The target was a sterol-binding domain protein. Its site was a largely hydrophobic surface, formed mostly by helices with contributions from strands and loops, and it included a few charged side chains.

The target's sequence was: MSDLAAITQKITAAVGENSGLGKIVKLDFGDDGKILINAANVPNVVSNEDGPADTTVVVSIDNLKALAQGQLDPMMAFMQGKLKIIGDMGIAQKLVPLLKG

The starting design, a minibinder of 83 residues, was: SSNDSKKELDDLLQALKFAILAVPGLVSVQNGVKKGTFNAKEEFAKLEEQAKFLDPKTRKAVLGSGRRFLKFVEEEVAKAKNQ

A model of the two together, with the target as the first chain:
């Protein structure tokens, strides 16, 4: 299973039918693909298709791996443009408690 | 193996949470420095509150990284004032 597929499965399970997000959150992994969490309607729909979003978190899977391994500092990643949030940062932050684990 | 893949996914998700939590704080710091209102204690308190949703290992790493970064910014602001 690809990393994108594995992350998508986890997010789909976490979101369920109604995550409570109420908005559209996009995870943009660049060349690795996208995860679109459409929570504007119930049931919520998670897909790998691109689309408009209220907030977009941009980071490659390689950079996530580097962050996870302690090889990339998130402050450095942000300053280097490897990590950014486009749109409503408050909506993006609401995703954090949903990703238990 | 199956255990290694599960651990990798968990680590990626913790890294994603870390990334999402860091950016608003970094934007807040940039704005505060630009406006002359930067306060390291205030920024760390915000990070502490948001980090409550992380597992203990990730929380420790986030707070450690945040503390080092905020100290760096505080020192750079002090240098600019001494010129």
């Amino acid at each position: 299973m690809s990393d994108l597929a594995a992350i998508t499965q986890k997010i789909t399970a976490a979101v369920g039918e109604n995550s409570g997000l109420g908005k559209i959150v996009k995870l943009d992994f660049g060349d690795d693909g996208k995860i679109l969490i459409n929570a504007a309607n119930v049931p919520n729909v998670v897909s790998n298709e691109d689309g408009p979003a209220d907030t977009t978190v941009v980071v490659s899977i390689d950079n996530l791996k580097a962050l996870a391994q302690g090889q990339l500092d998130p402050m450095m990643a942000f300053m280097q443009g490897k990590l950014k949030i486009i749109g409503d940062m408050g909506i993006a932050q609401k995703l954090v408690p949903l990703l238990k684990g | 193996s199956s255990n290694d893949s599960k651990k990798e996914l968990d680590d990626l998700l913790q890294a994603l949470k870390f990334a999402i939590l860091a950016v608003p704080g970094l934007v807040s710091v940039q704005n505060g420095v630009k406006k002359g209102t930067f306060n390291a204690k205030e920024e760390f308190a915000k990070l502490e509150e948001q980090a409550k949703f992380l597992d203990p290992k990730t929380r420790k790493a986030v707070l450690g990284s945040g503390r080092r970064f905020l100290k760096f910014v505080e020192e750079e602001v002090a240098k600019a004032k001494n010129q």

The binder's first helix made most of the contacts, touching target residues such as L64, F78, L83 and V96, while its third helix met target D73 and M75. All structures here were predicted, and every effect on binding was a computational judgment of the modelled interface, not a measurement.

We began with L16→E in the binder's first helix, which was predicted to be very harmful. The leucine had rested against target L64, whereas the glutamate mutant could not be placed on the target with confidence. The likely cost was burying a charge among hydrophobic side chains. The parent sequence, meaning the best design so far, stayed as it was.

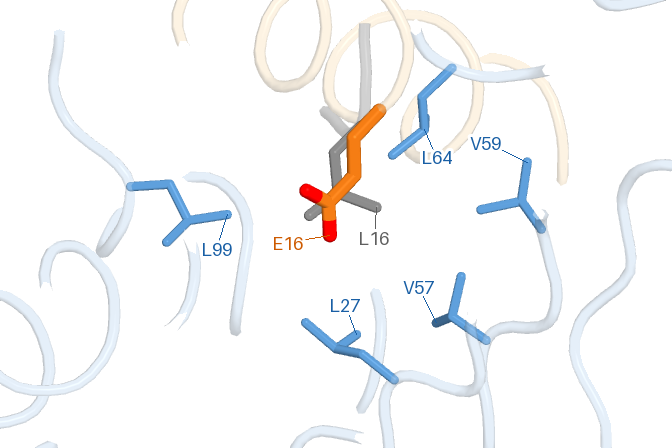
L16→E is laid onto the parent's pose near target L27, V57, V59, L64 and L99, with the old side chain gray, the new one orange and target residues blue. Here and below, any dashes link polar atoms that lie close in one sampled model; the text counts only contacts that most of the models share.

G64→K, in the third helix, was predicted to be harmless. Neither glycine nor lysine made steady contact with the target, so the added charge apparently had little to act on. With no gain, the substitution was left behind.

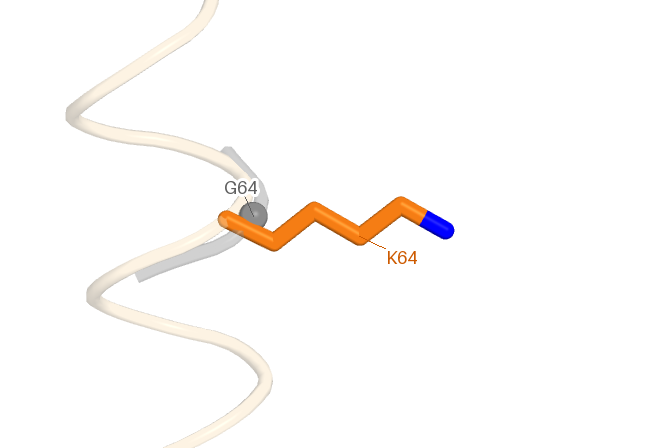
G64→K is shown with no target residue near enough to draw.

The prediction for Q30→R, in the first helix, was essentially neutral. Glutamine had lain against target F78, and arginine only grazed that ring, which suggested that little depended on this contact. The parent sequence kept Q30.

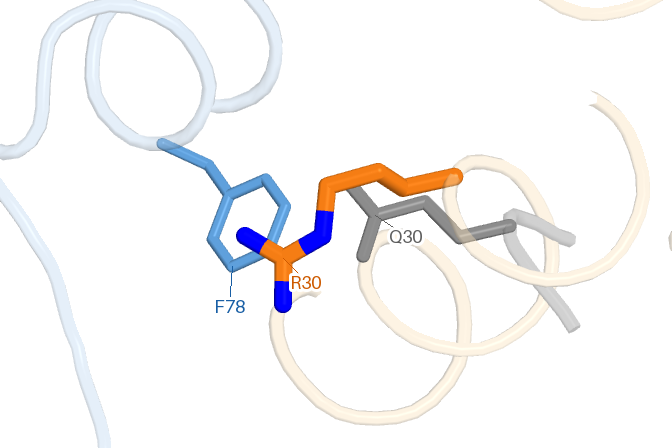
Q30→R is shown beside target F78.

In the second helix, F53→L also came out as harmless in the prediction. Phenylalanine had only brushed target V96 and P97, while leucine settled against P97. The closer contact brought no evident advantage, and F53 stayed.

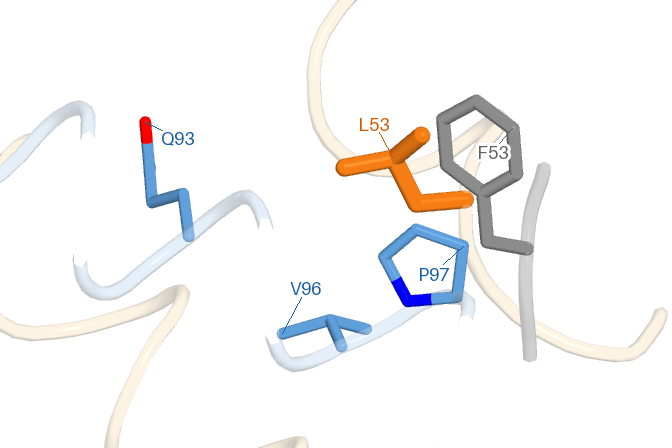
F53→L appears with target Q93, V96 and P97.

The next mutant combined L13→I and L26→G in the first helix, and the pair was predicted to be helpful. Isoleucine kept the leucine's contact with target K10 and added target L99. Glycine, having no side chain, gave up most of the packing on target M75 and F78. Meanwhile binder A22 gained target P74, and binder Q30 gained target M79. Removing bulk may have let the helix settle differently, or isoleucine may simply have fitted better, but neither substitution was tested alone. Both entered the parent sequence.

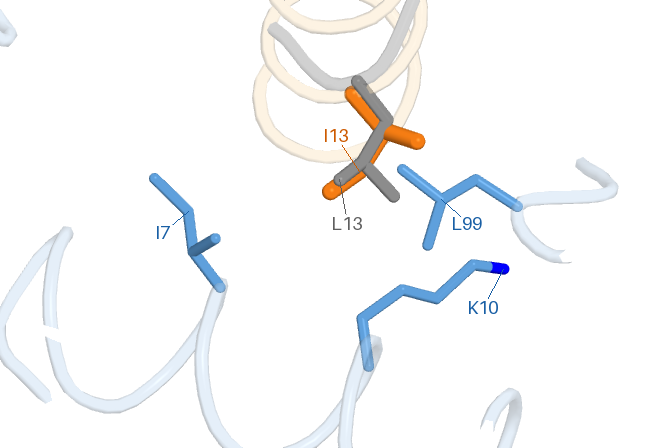
L13→I is shown among target I7, K10 and L99.

L16→K, in the first helix, was predicted to do great harm and was dropped. In this parent the leucine only lightly touched target I11, L27, L64 and L99, yet with lysine no reliable binding arrangement emerged. Both signs of charge had now fared badly here, suggesting that these hydrophobic surroundings could not compensate a charged group for the water it lost.

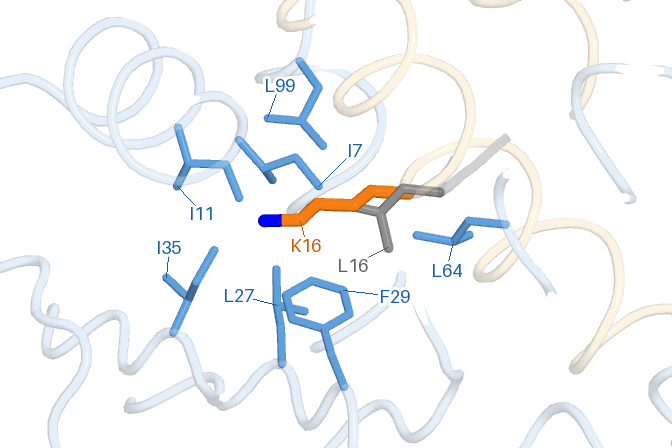
L16→K is overlaid on the parent's pose amid target I7, I11, L27, F29, I35, L64 and L99.

One helical turn away, L12→D was predicted to be harmless. Leucine had packed against target L64 and K65. Aspartate lost L64 but stayed against K65 and formed a salt bridge with it, while also coming near the like charge of target D3. Gains and losses plausibly cancelled, and the parent sequence retained L12.

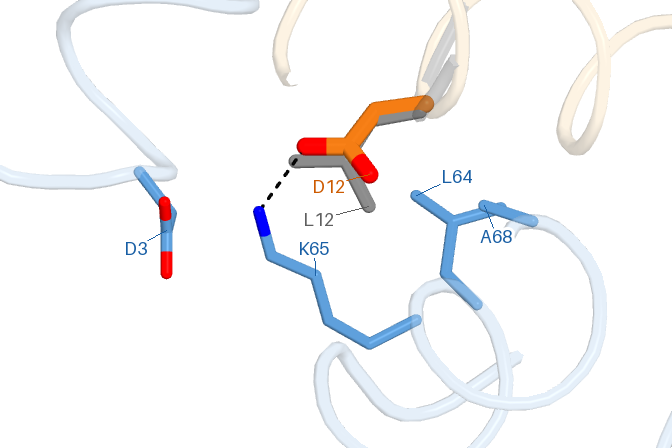
L12→D appears with target D3, L64, K65 and A68.

Together, K17→I and V23→A in the first helix were predicted to be harmful. Isoleucine kept the lysine's contacts with target V96 and L99 and added K100, but lost the hydrogen bond to the L99 backbone. Alanine still touched target F78 and I85, but fell short of L83 and K84, which valine had reached. Elsewhere, binder D55 gained a salt bridge and binder T58 a hydrogen bond, both to target K100, while binder F53 left target P97. The lost backbone bond, the thinner packing or both could have been responsible, and neither substitution was kept.

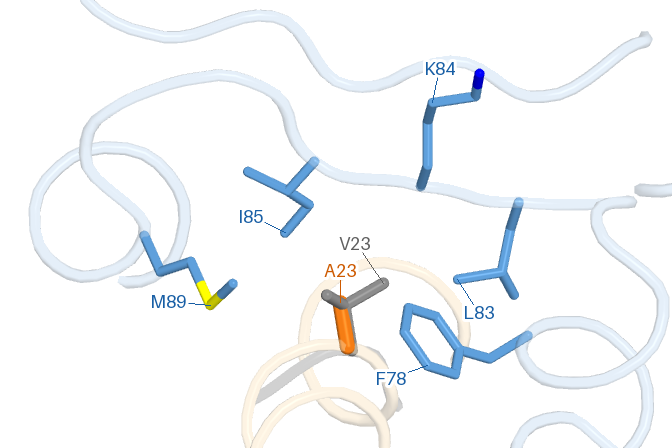
V23→A is shown against target F78, L83, K84, I85 and M89.

F18→W, also in the first helix, left predicted binding about the same. Tryptophan lay on target P74 as phenylalanine had, and binder S65 gained a contact with that proline. A larger ring seemed to offer nothing extra, so it was not adopted.

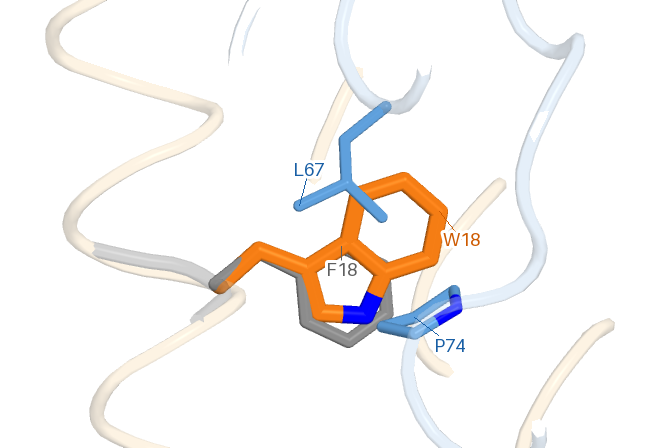
F18→W is shown beside target L67 and P74.

At the same position, F18→M was predicted to be very helpful. Methionine packed against target L67, where the ring had favored P74. Binder P24 gained target I85, and binder S65 both touched target P74 and formed a hydrogen bond to the backbone of target M75, although binder Q30 lost target M79. A slender, flexible side chain may have fitted where the rigid rings could not, letting the third helix sit better. This mutant became the parent sequence.

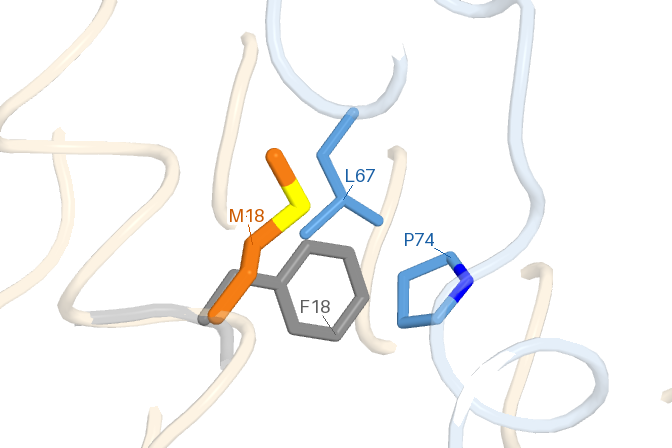
F18→M is shown beside target L67 and P74.

Pairing I13→Y with A19→Q in the first helix was predicted to be severely harmful. Isoleucine had contacted target K10 and L99, and alanine had sat against target L83, but the mutant had no dependable placement. Both new side chains were larger and more polar, so crowding or a buried polar group at either position was plausible. The pair was discarded.

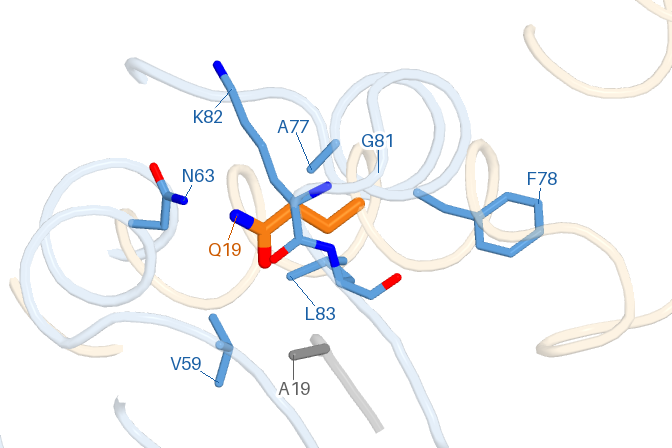
A19→Q is superimposed on the parent's pose near target V59, N63, A77, F78, G81, K82 and L83.

For D11→I in the first helix with S65→H in the third, the predicted effect was very harmful. Isoleucine packed against target A68, which aspartate had scarcely reached. Histidine lay against target D73 and P74 but lost the serine's hydrogen bonds to D73 and the M75 backbone. Binder R68 also lost its salt bridge to target D73, and binder P24 left target I85. New contacts from binder A22 and L47 to target M75, and from binder Q30 to target M79, did not compensate. The broken polar network was a likely cause, though the substitutions were not separated. Neither was carried forward.

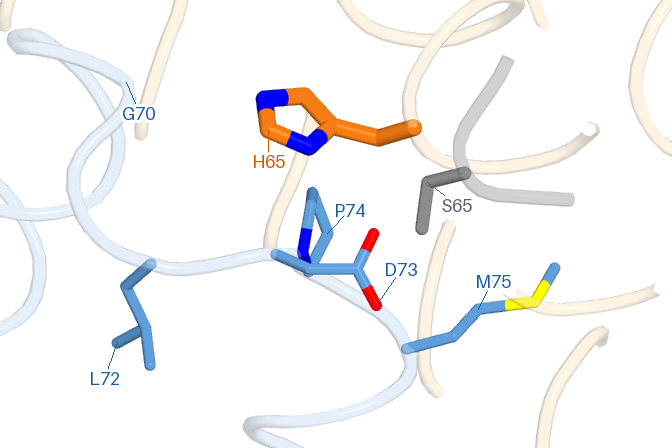
S65→H appears with target G70, L72, D73, P74 and M75.

G25→L, in the first helix, was predicted to be helpful. Glycine had hardly met target M75, whereas leucine packed against it. Binder I20 also gained target L95, while binder Q50 lost a hydrogen bond to target Q93. Leucine probably covered more hydrophobic surface, and it may have steadied the helix too, since it favors that shape more than glycine does. It joined the parent sequence.

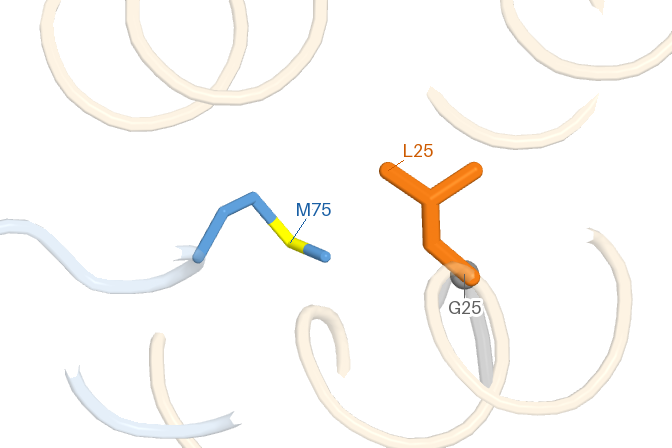
G25→L is shown next to target M75.

In the third helix, F72→W was predicted to be harmless. Phenylalanine had made no consistent target contact, and tryptophan reached target M79. The contacts did not explain why this brought no benefit, and F72 remained.

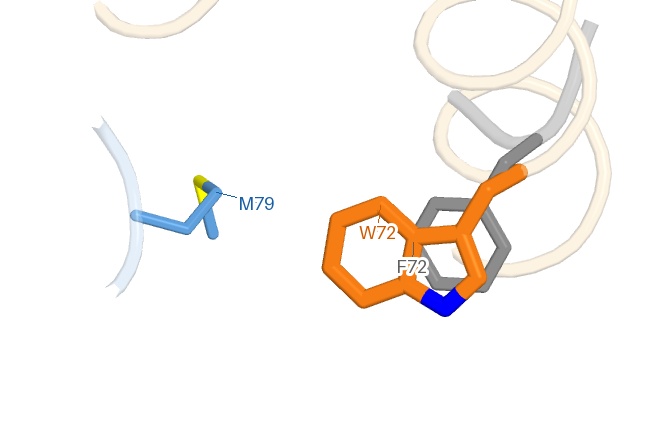
F72→W is shown next to target M79.

A mutant carrying Q14→T in the first helix and S65→L in the third was predicted to be harmful. Threonine lost the glutamine's hydrogen bond to the backbone of target G101. Leucine touched target P74 and M75 but could not make the serine's hydrogen bonds. Binder M18 lost target L67 and P74, and binder I20 lost target L95, while binder A15, Q50 and L54 gained target L67, Q93 and V96, respectively. Lost hydrogen bonds at either substituted position may have mattered, and the parent sequence stood.

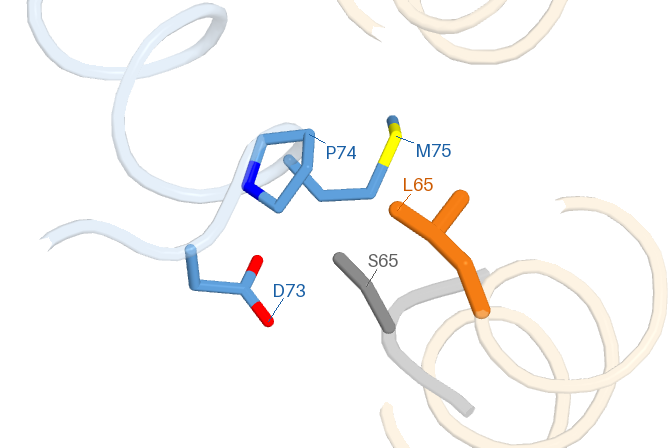
S65→L appears with target D73, P74 and M75.

Harm was also predicted for I13→F in the first helix combined with F69→M in the third. Phenylalanine at binder position 13 kept target K10 and L99 and added I11, while methionine preserved the contacts with target M75 and M79. Target K10 gained packing from binder L9 and a salt bridge from binder D10, and binder A15 reached target L67. These contacts did not account for the decline, and the pair was set aside.

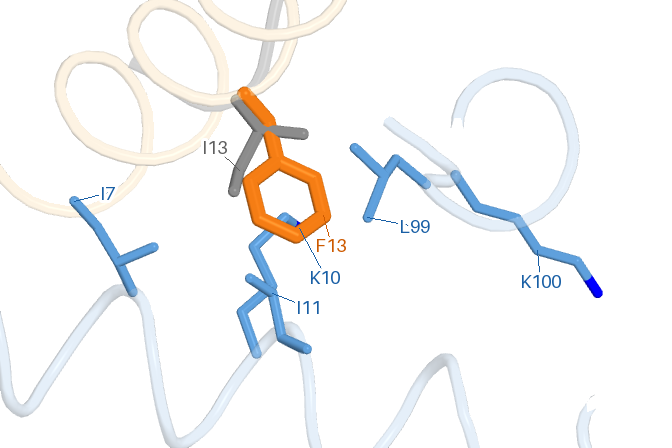
I13→F is shown among target I7, K10, I11, L99 and K100.

The best design overall carried L13→I, F18→M, G25→L and L26→G. It ranked far above the start in predicted binding, and its interface was modelled with confidence.

Its sequence was: SSNDSKKELDDLIQALKMAILAVPLGVSVQNGVKKGTFNAKEEFAKLEEQAKFLDPKTRKAVLGSGRRFLKFVEEEVAKAKNQ

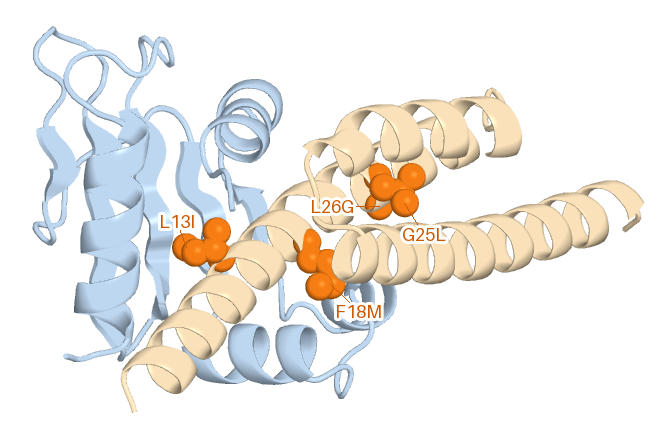
The final complex is shown with the target pale blue, the binder pale orange and the side chains that differ from the start as orange spheres.

So what did this target want from a binder? The predictions favored a mostly hydrophobic first helix, with binder I20, V23, P24 and V27 covering the surface around target F78, I85, M89 and V96. They preferred flexible methionine to an aromatic ring at binder position 18, and leucine to glycine at 25, while isoleucine at 13 and glycine at 26 were favored as a pair. The best design also kept polar anchors: binder Q14 and K17 bonded to the target backbone, and the small S65 worked with binder R68 at target D73.

The clearest thing to avoid was charge at binder position 16, although it was tolerated at 12, 30 and 64. Less certainly, because the evidence came from paired substitutions, the predictions disfavored aromatic bulk at 13, a larger polar residue at 19, a smaller one at 23, and trading the hydrogen bonds at 14, 17 or 65 for other side chains, even when new contacts appeared.